# Side-chain choices in a minibinder for a NadR/Ttd14 AAA domain

The target was a NadR/Ttd14 AAA domain-containing protein from Flavobacteriales, possibly just one domain of the full protein.

Target sequence: MTFNKRVIITGGPGTGKSTLLNLLEKRGYHCHQEISRAVIRQQLDLGTKLLPWDDLPGFSHLVFAGQKQQYEAVVPGKWNFYDRGMPDVLAYLRKESIHEEILEDMARQYPYYPTVFLTPPWPEIYSVDEERREDLDAMHTIHDELQGVYEDLGYEVMELPRIPAEERLKMILEKLEIR

The site combined helix faces and loops, mixing nonpolar residues (P52, W53, Y92, Y126) with basic ones (K17, R37, R84) and an acidic stretch from D129 to D135. The binder was a 73-residue design with four helices.

Starting binder: MSEEEREREENRRFSLRIFNEFIDFLLRNGVSGLTAEDVFFMLHMMFDADELRELFKDPEVRRRLREVFRRIR

Predicted complex (target, then binder):
Amino acid sequence: MTFNKRVIITGGPGTGKSTLLNLLEKRGYHCHQEISRAVIRQQLDLGTKLLPWDDLPGFSHLVFAGQKQQYEAVVPGKWNFYDRGMPDVLAYLRKESIHEEILEDMARQYPYYPTVFLTPPWPEIYSVDEERREDLDAMHTIHDELQGVYEDLGYEVMELPRIPAEERLKMILEKLEIR
Amino acid sequence: MSEEEREREENRRFSLRIFNEFIDFLLRNGVSGLTAEDVFFMLHMMFDADELRELFKDPEVRRRLREVFRRIR
């Protein structure tokens, strides 16, 4: 619908997502930061076990609560860009074969703009010399899980090529029909 | 030190804190049934690429990660 201007930009590590989001913010677009790091910080400070390695389902519920607040904090009538969205958390749960029906239902109840922009793996950005193949496998697994989750929820996933952030921005604005 | 440099330094310290808490958890609770891919998947869930690149510049980070991988094998 014409009122849903909540656009997700997502991707795994080594994809240039942060540079792109910083550029969008500099151009005056409203950008919403990813939630997971803030949740981890809060739980470490409080000393709870609601951490992704300790209690992924419990952690995921906290992330969803923050994402719901962020979803509701949209600047109405303006394009808002989100650094990851509710479906991102589902990708991690599905990778671990964990099914949280309530969270899946929430992701359907809070739709974003129908096109999601996905930044692909860009392995030259980092590597660990030991276990390099396993690192690359993880990067591809994350990419595939993100694409699969968004597609299963009915989104069109548009992969952004490994090109400079200004060119990626152009592609996004063209897709959204913004001058 | 500019405000941007202070923020970057605070983010580096926090990234290191997250990493060490995760590694400490793995070493305390054992790594039975985990693969190296599982460990990287968790790292990729917690960190962006720039954060991982900065973390992996630290030889102690790499040493601790190799210790986890040694125990997986």

All structures and binding outcomes here were computed, and none was checked by experiment. Each variant was made from the best design so far, the template, and ranked against it. Mutations always refer to the binder.

## Helix 1 and its neighbors

F25W ranked about level with the template and was not kept. Like phenylalanine, tryptophan lay against target W53 and D54, and it added a hydrogen bond to D54. The larger ring evidently fit, but the extra bond brought no clear predicted gain.

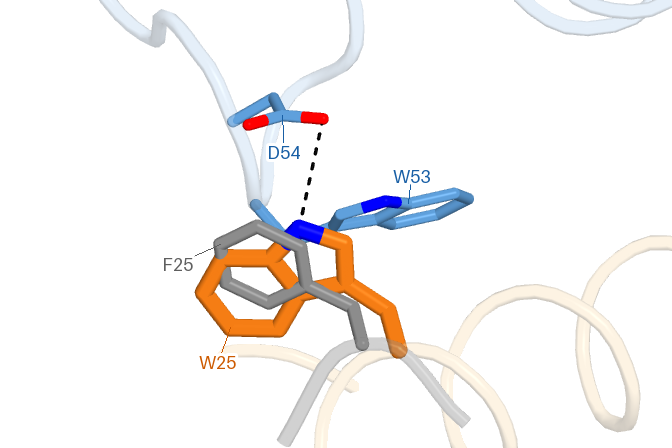
F25W beside target W53 and D54, with the old side chain gray, the new one orange and target residues blue. In every panel, a dashed line is a polar contact in that particular model; the text goes by what most predictions agree on, which may be fewer bonds.

E21D ranked far worse. The binder's glutamate had rested against target L44 and W53, whereas the aspartate variant could not be placed reliably. Aspartate has the same charge but one methylene fewer, so it may have offered less nonpolar surface and drawn the charge too close to those hydrophobic residues.

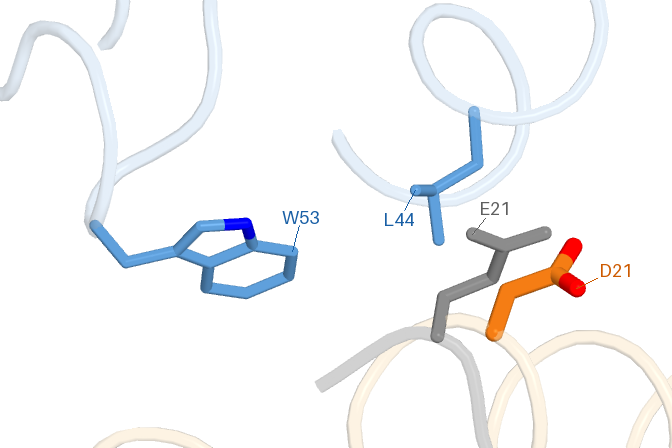
E21D with target L44 and W53.

I18S also ranked far worse, leaving the binding mode uncertain. Isoleucine had sat among target R37, I40 and W53. A small, polar serine would probably leave that space poorly filled.

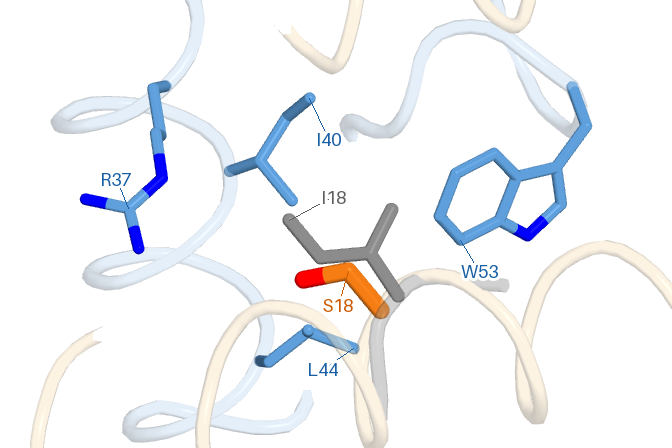
I18S with target R37, I40, L44 and W53.

E21M + F41D fell far down the ranking and gave no dependable complex. Besides altering the contact with target L44 and W53, it removed a helix 2 ring from among target Y92, K95, T141 and I142. A short carboxylate could be costly in that partly nonpolar spot, though neither mutation was tested alone.

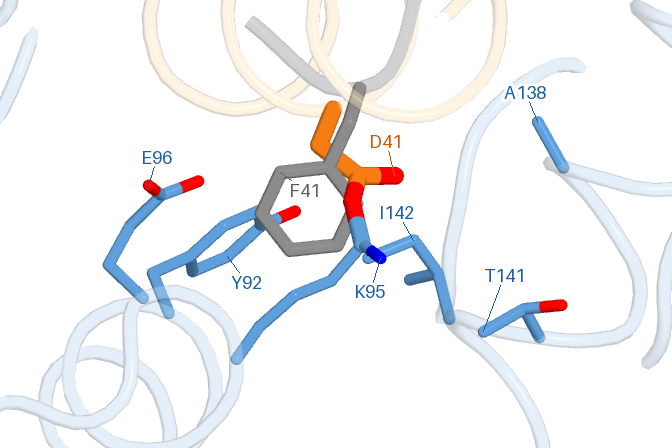
F41D with target Y92, K95, E96, A138, T141 and I142.

## The loop after helix 2 and the flanking aromatics

D48N left the ranking essentially unchanged and was set aside. Aspartate had formed salt bridges with target K17 and R84 and a hydrogen bond to S18, while asparagine only grazed target P13 and S18. Those bridges may have gained little more than it cost to strip water from the charges.

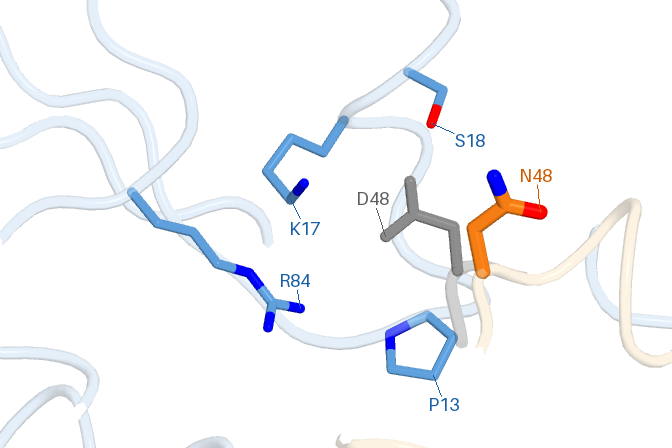
D48N with target P13, K17, S18 and R84.

F25M + F56Q ranked far worse, with no trustworthy placement of the binder. Binder F25 had covered target W53 and D54, and F56, on helix 3, had met target Y126, S127 and V128. Both flat rings gave way to flexible chains, and either loss could have been responsible.

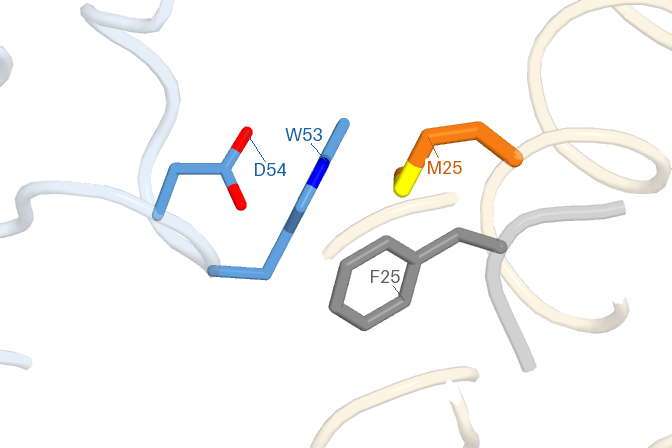
F25M with target W53 and D54.

## The nonpolar middle of the interface

M45L ranked better and became the template. Methionine had touched target P52, L56 and Y92, and leucine kept P52 and Y92. The shorter reach does not explain the gain, although leucine's more rigid, branched shape may have suited the pocket.

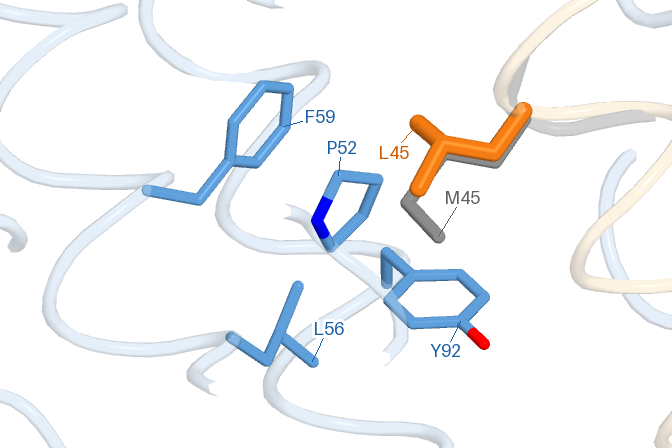
M45L with target P52, L56, F59 and Y92.

I18M ranked better too and was carried forward. Methionine touched only target I40, where isoleucine had also reached R37 and W53. Nearby, binder F14 picked up target L44, while binder M46 lost I40 and P52. These shifts offer no clear explanation, but alongside I18S they suggest a need for nonpolar bulk here.

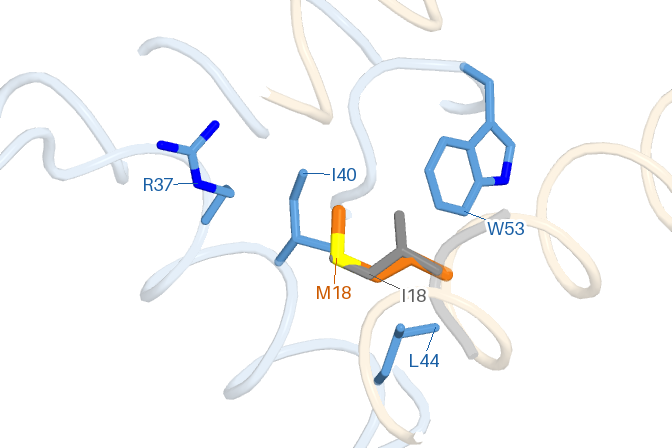
I18M with target R37, I40, L44 and W53.

H44I ranked far worse, and the model no longer settled on a convincing complex. Histidine had nestled among target P13, Y126, A138, M139 and I142 while hydrogen bonding to D135. Isoleucine can neither make that bond nor mimic a flat ring, and its β-branch is less favorable in a helix.

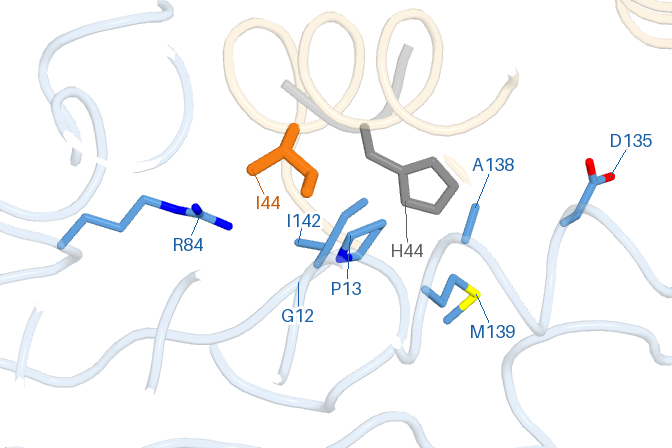
H44I with target G12, P13, R84, D135, A138, M139 and I142.

F14L + F41R moved up the ranking and replaced the template. At binder position 14, leucine kept target R41 and traded I40 and L44 for R37. At binder position 41, arginine preserved the ring's contacts with target Y92, K95 and I142 and added a salt bridge to E145. It also brought a positive charge near target K95, which lost its bridge to binder D38. A long stem with a charged tip plausibly suited this spot, but the credit belongs to the pair.

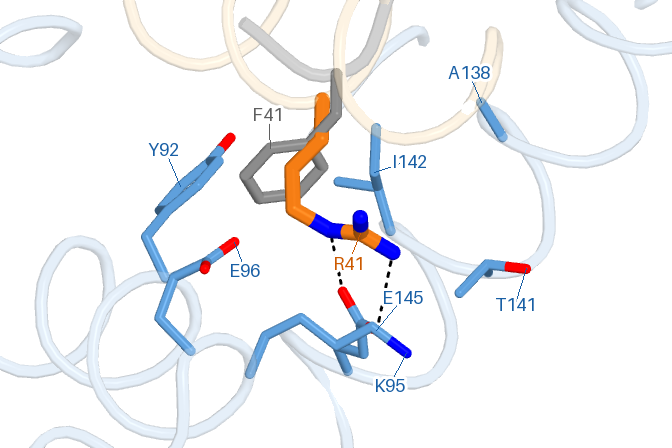
F41R with target Y92, K95, E96, A138, T141, I142 and E145.

## The pocket by target Y92, and helix 3

L45M + D50L ranked far worse. Methionine met the same target residues as leucine did in this template: P52, F59 and Y92. Binder D50 had only brushed target S18, and its replacement found no stable partner. Undoing the earlier gain probably contributed, as might losing an aspartate favorable near the start of helix 3, but the contacts do not account for so large a drop.

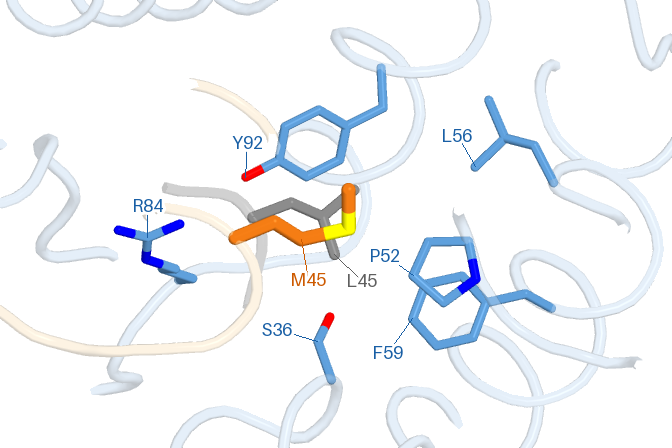
L45M with target S36, P52, L56, F59, R84 and Y92.

L45W + F56Y ranked worse. Tryptophan retained target P52, F59 and Y92, and its backbone hydrogen bonded to target R84. Tyrosine lost the faint contact that binder F56 had with target Y126. Binder R41 even gained a salt bridge to target E96, so added contacts were not enough. The indole may have crowded the pocket, though its effect was not isolated.

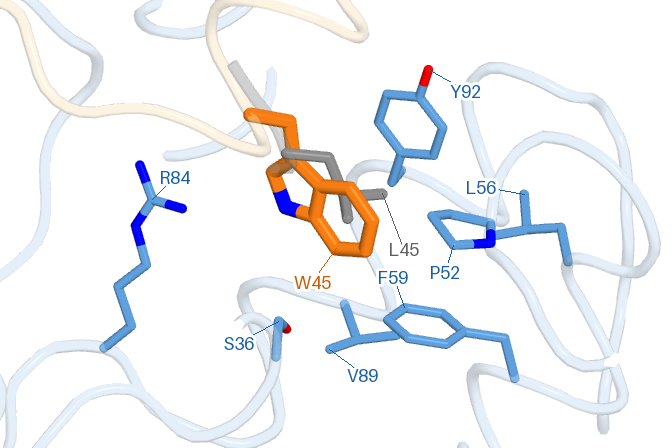
L45W with target S36, P52, L56, F59, R84, V89 and Y92.

## The patch around target W53

E21L + F25Y ranked far below the template. Leucine kept target L44 but lost W53, while tyrosine stayed on target W53 and D54 and hydrogen bonded to D54. Binder N11, L14 and S15 all lost their contacts with target R37, suggesting that helix 1 had shifted. Since F25W had made a similar bond harmlessly, E21L is the likelier cause, though that remains an inference.

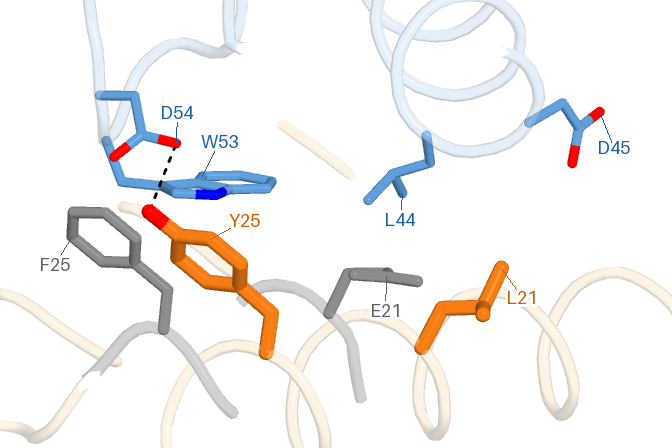
E21L + F25Y with target L44, D45, W53 and D54.

## The acidic stretch

A36R + F40Y ranked better and became the new template. Alanine had merely touched target E134, whereas arginine formed salt bridges with target D129, E134 and D135. Tyrosine gave up phenylalanine's contact with E134, reached target Y126 and hydrogen bonded to D135. Binder H44 also gained a hydrogen bond to the backbone of target G12, while binder E37 lost one to T141. Both new side chains complement carboxylates, and their separate contributions are unknown.

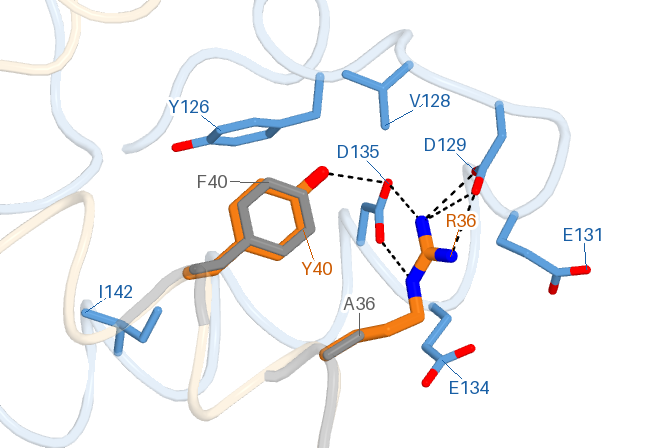
A36R + F40Y with target Y126, V128, D129, E131, E134, D135 and I142.

## Both ends of the helix 1 contact

L14K + F25A ranked far worse. Leucine had leaned on target R37 and R41, but lysine made no lasting contact, perhaps because those arginines repelled it. Alanine still touched target W53 but lost D54. Binder N11 and S15 again lost their hydrogen bonds to target R37. Either mutation could have loosened the helix.

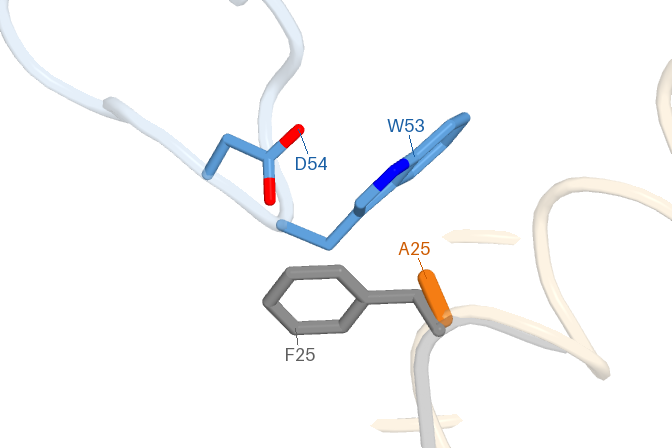
L14K + F25A, shown at F25A with target W53 and D54.

## What the predictions favor

The best design carried F14L + I18M + A36R + F40Y + F41R + M45L. It ranked far better than the start and had a confidently predicted interface.

Final binder: MSEEEREREENRRLSLRMFNEFIDFLLRNGVSGLTREDVYRMLHLMFDADELRELFKDPEVRRRLREVFRRIR

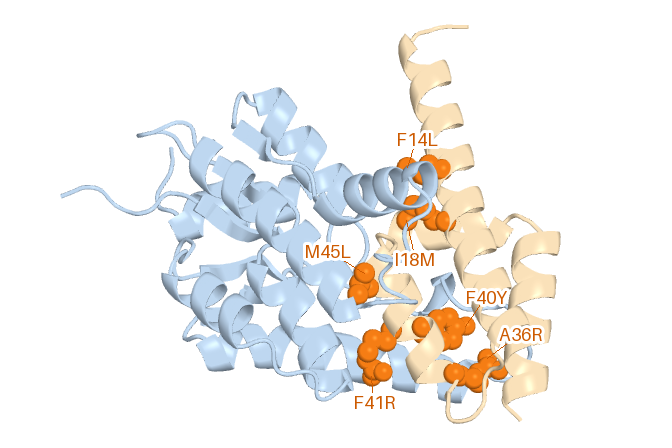
The final complex, with the target pale blue, the binder pale orange and side chains that differ from the start as orange spheres.

On binder helix 1, the predictions favored a substantial nonpolar residue at 18, preferably methionine, against target I40. They also favored keeping glutamate at 21 and an aromatic ring at 25 beside target W53. On helix 2, they favored histidine at 44 near target P13 and Y126, and leucine at 45 between target P52, F59 and Y92.

Toward the acidic side, the preferred binder residues were arginine at 36 with tyrosine at 40, facing target D135, and arginine at 41, reaching target E145. That last arginine was tested together with leucine at binder position 14, and each of these gains was shown only as a pair. The negative charge at binder position 48 appeared dispensable.

The clearest things to avoid in the binder were serine at 18, aspartate at 21 and isoleucine at 44. Combinations that removed the ring at 25, put aspartate at 41 or replaced leucine at 45 also ranked worse, with less certain blame. Extra hydrogen bonds or salt bridges did not by themselves guarantee better predicted binding.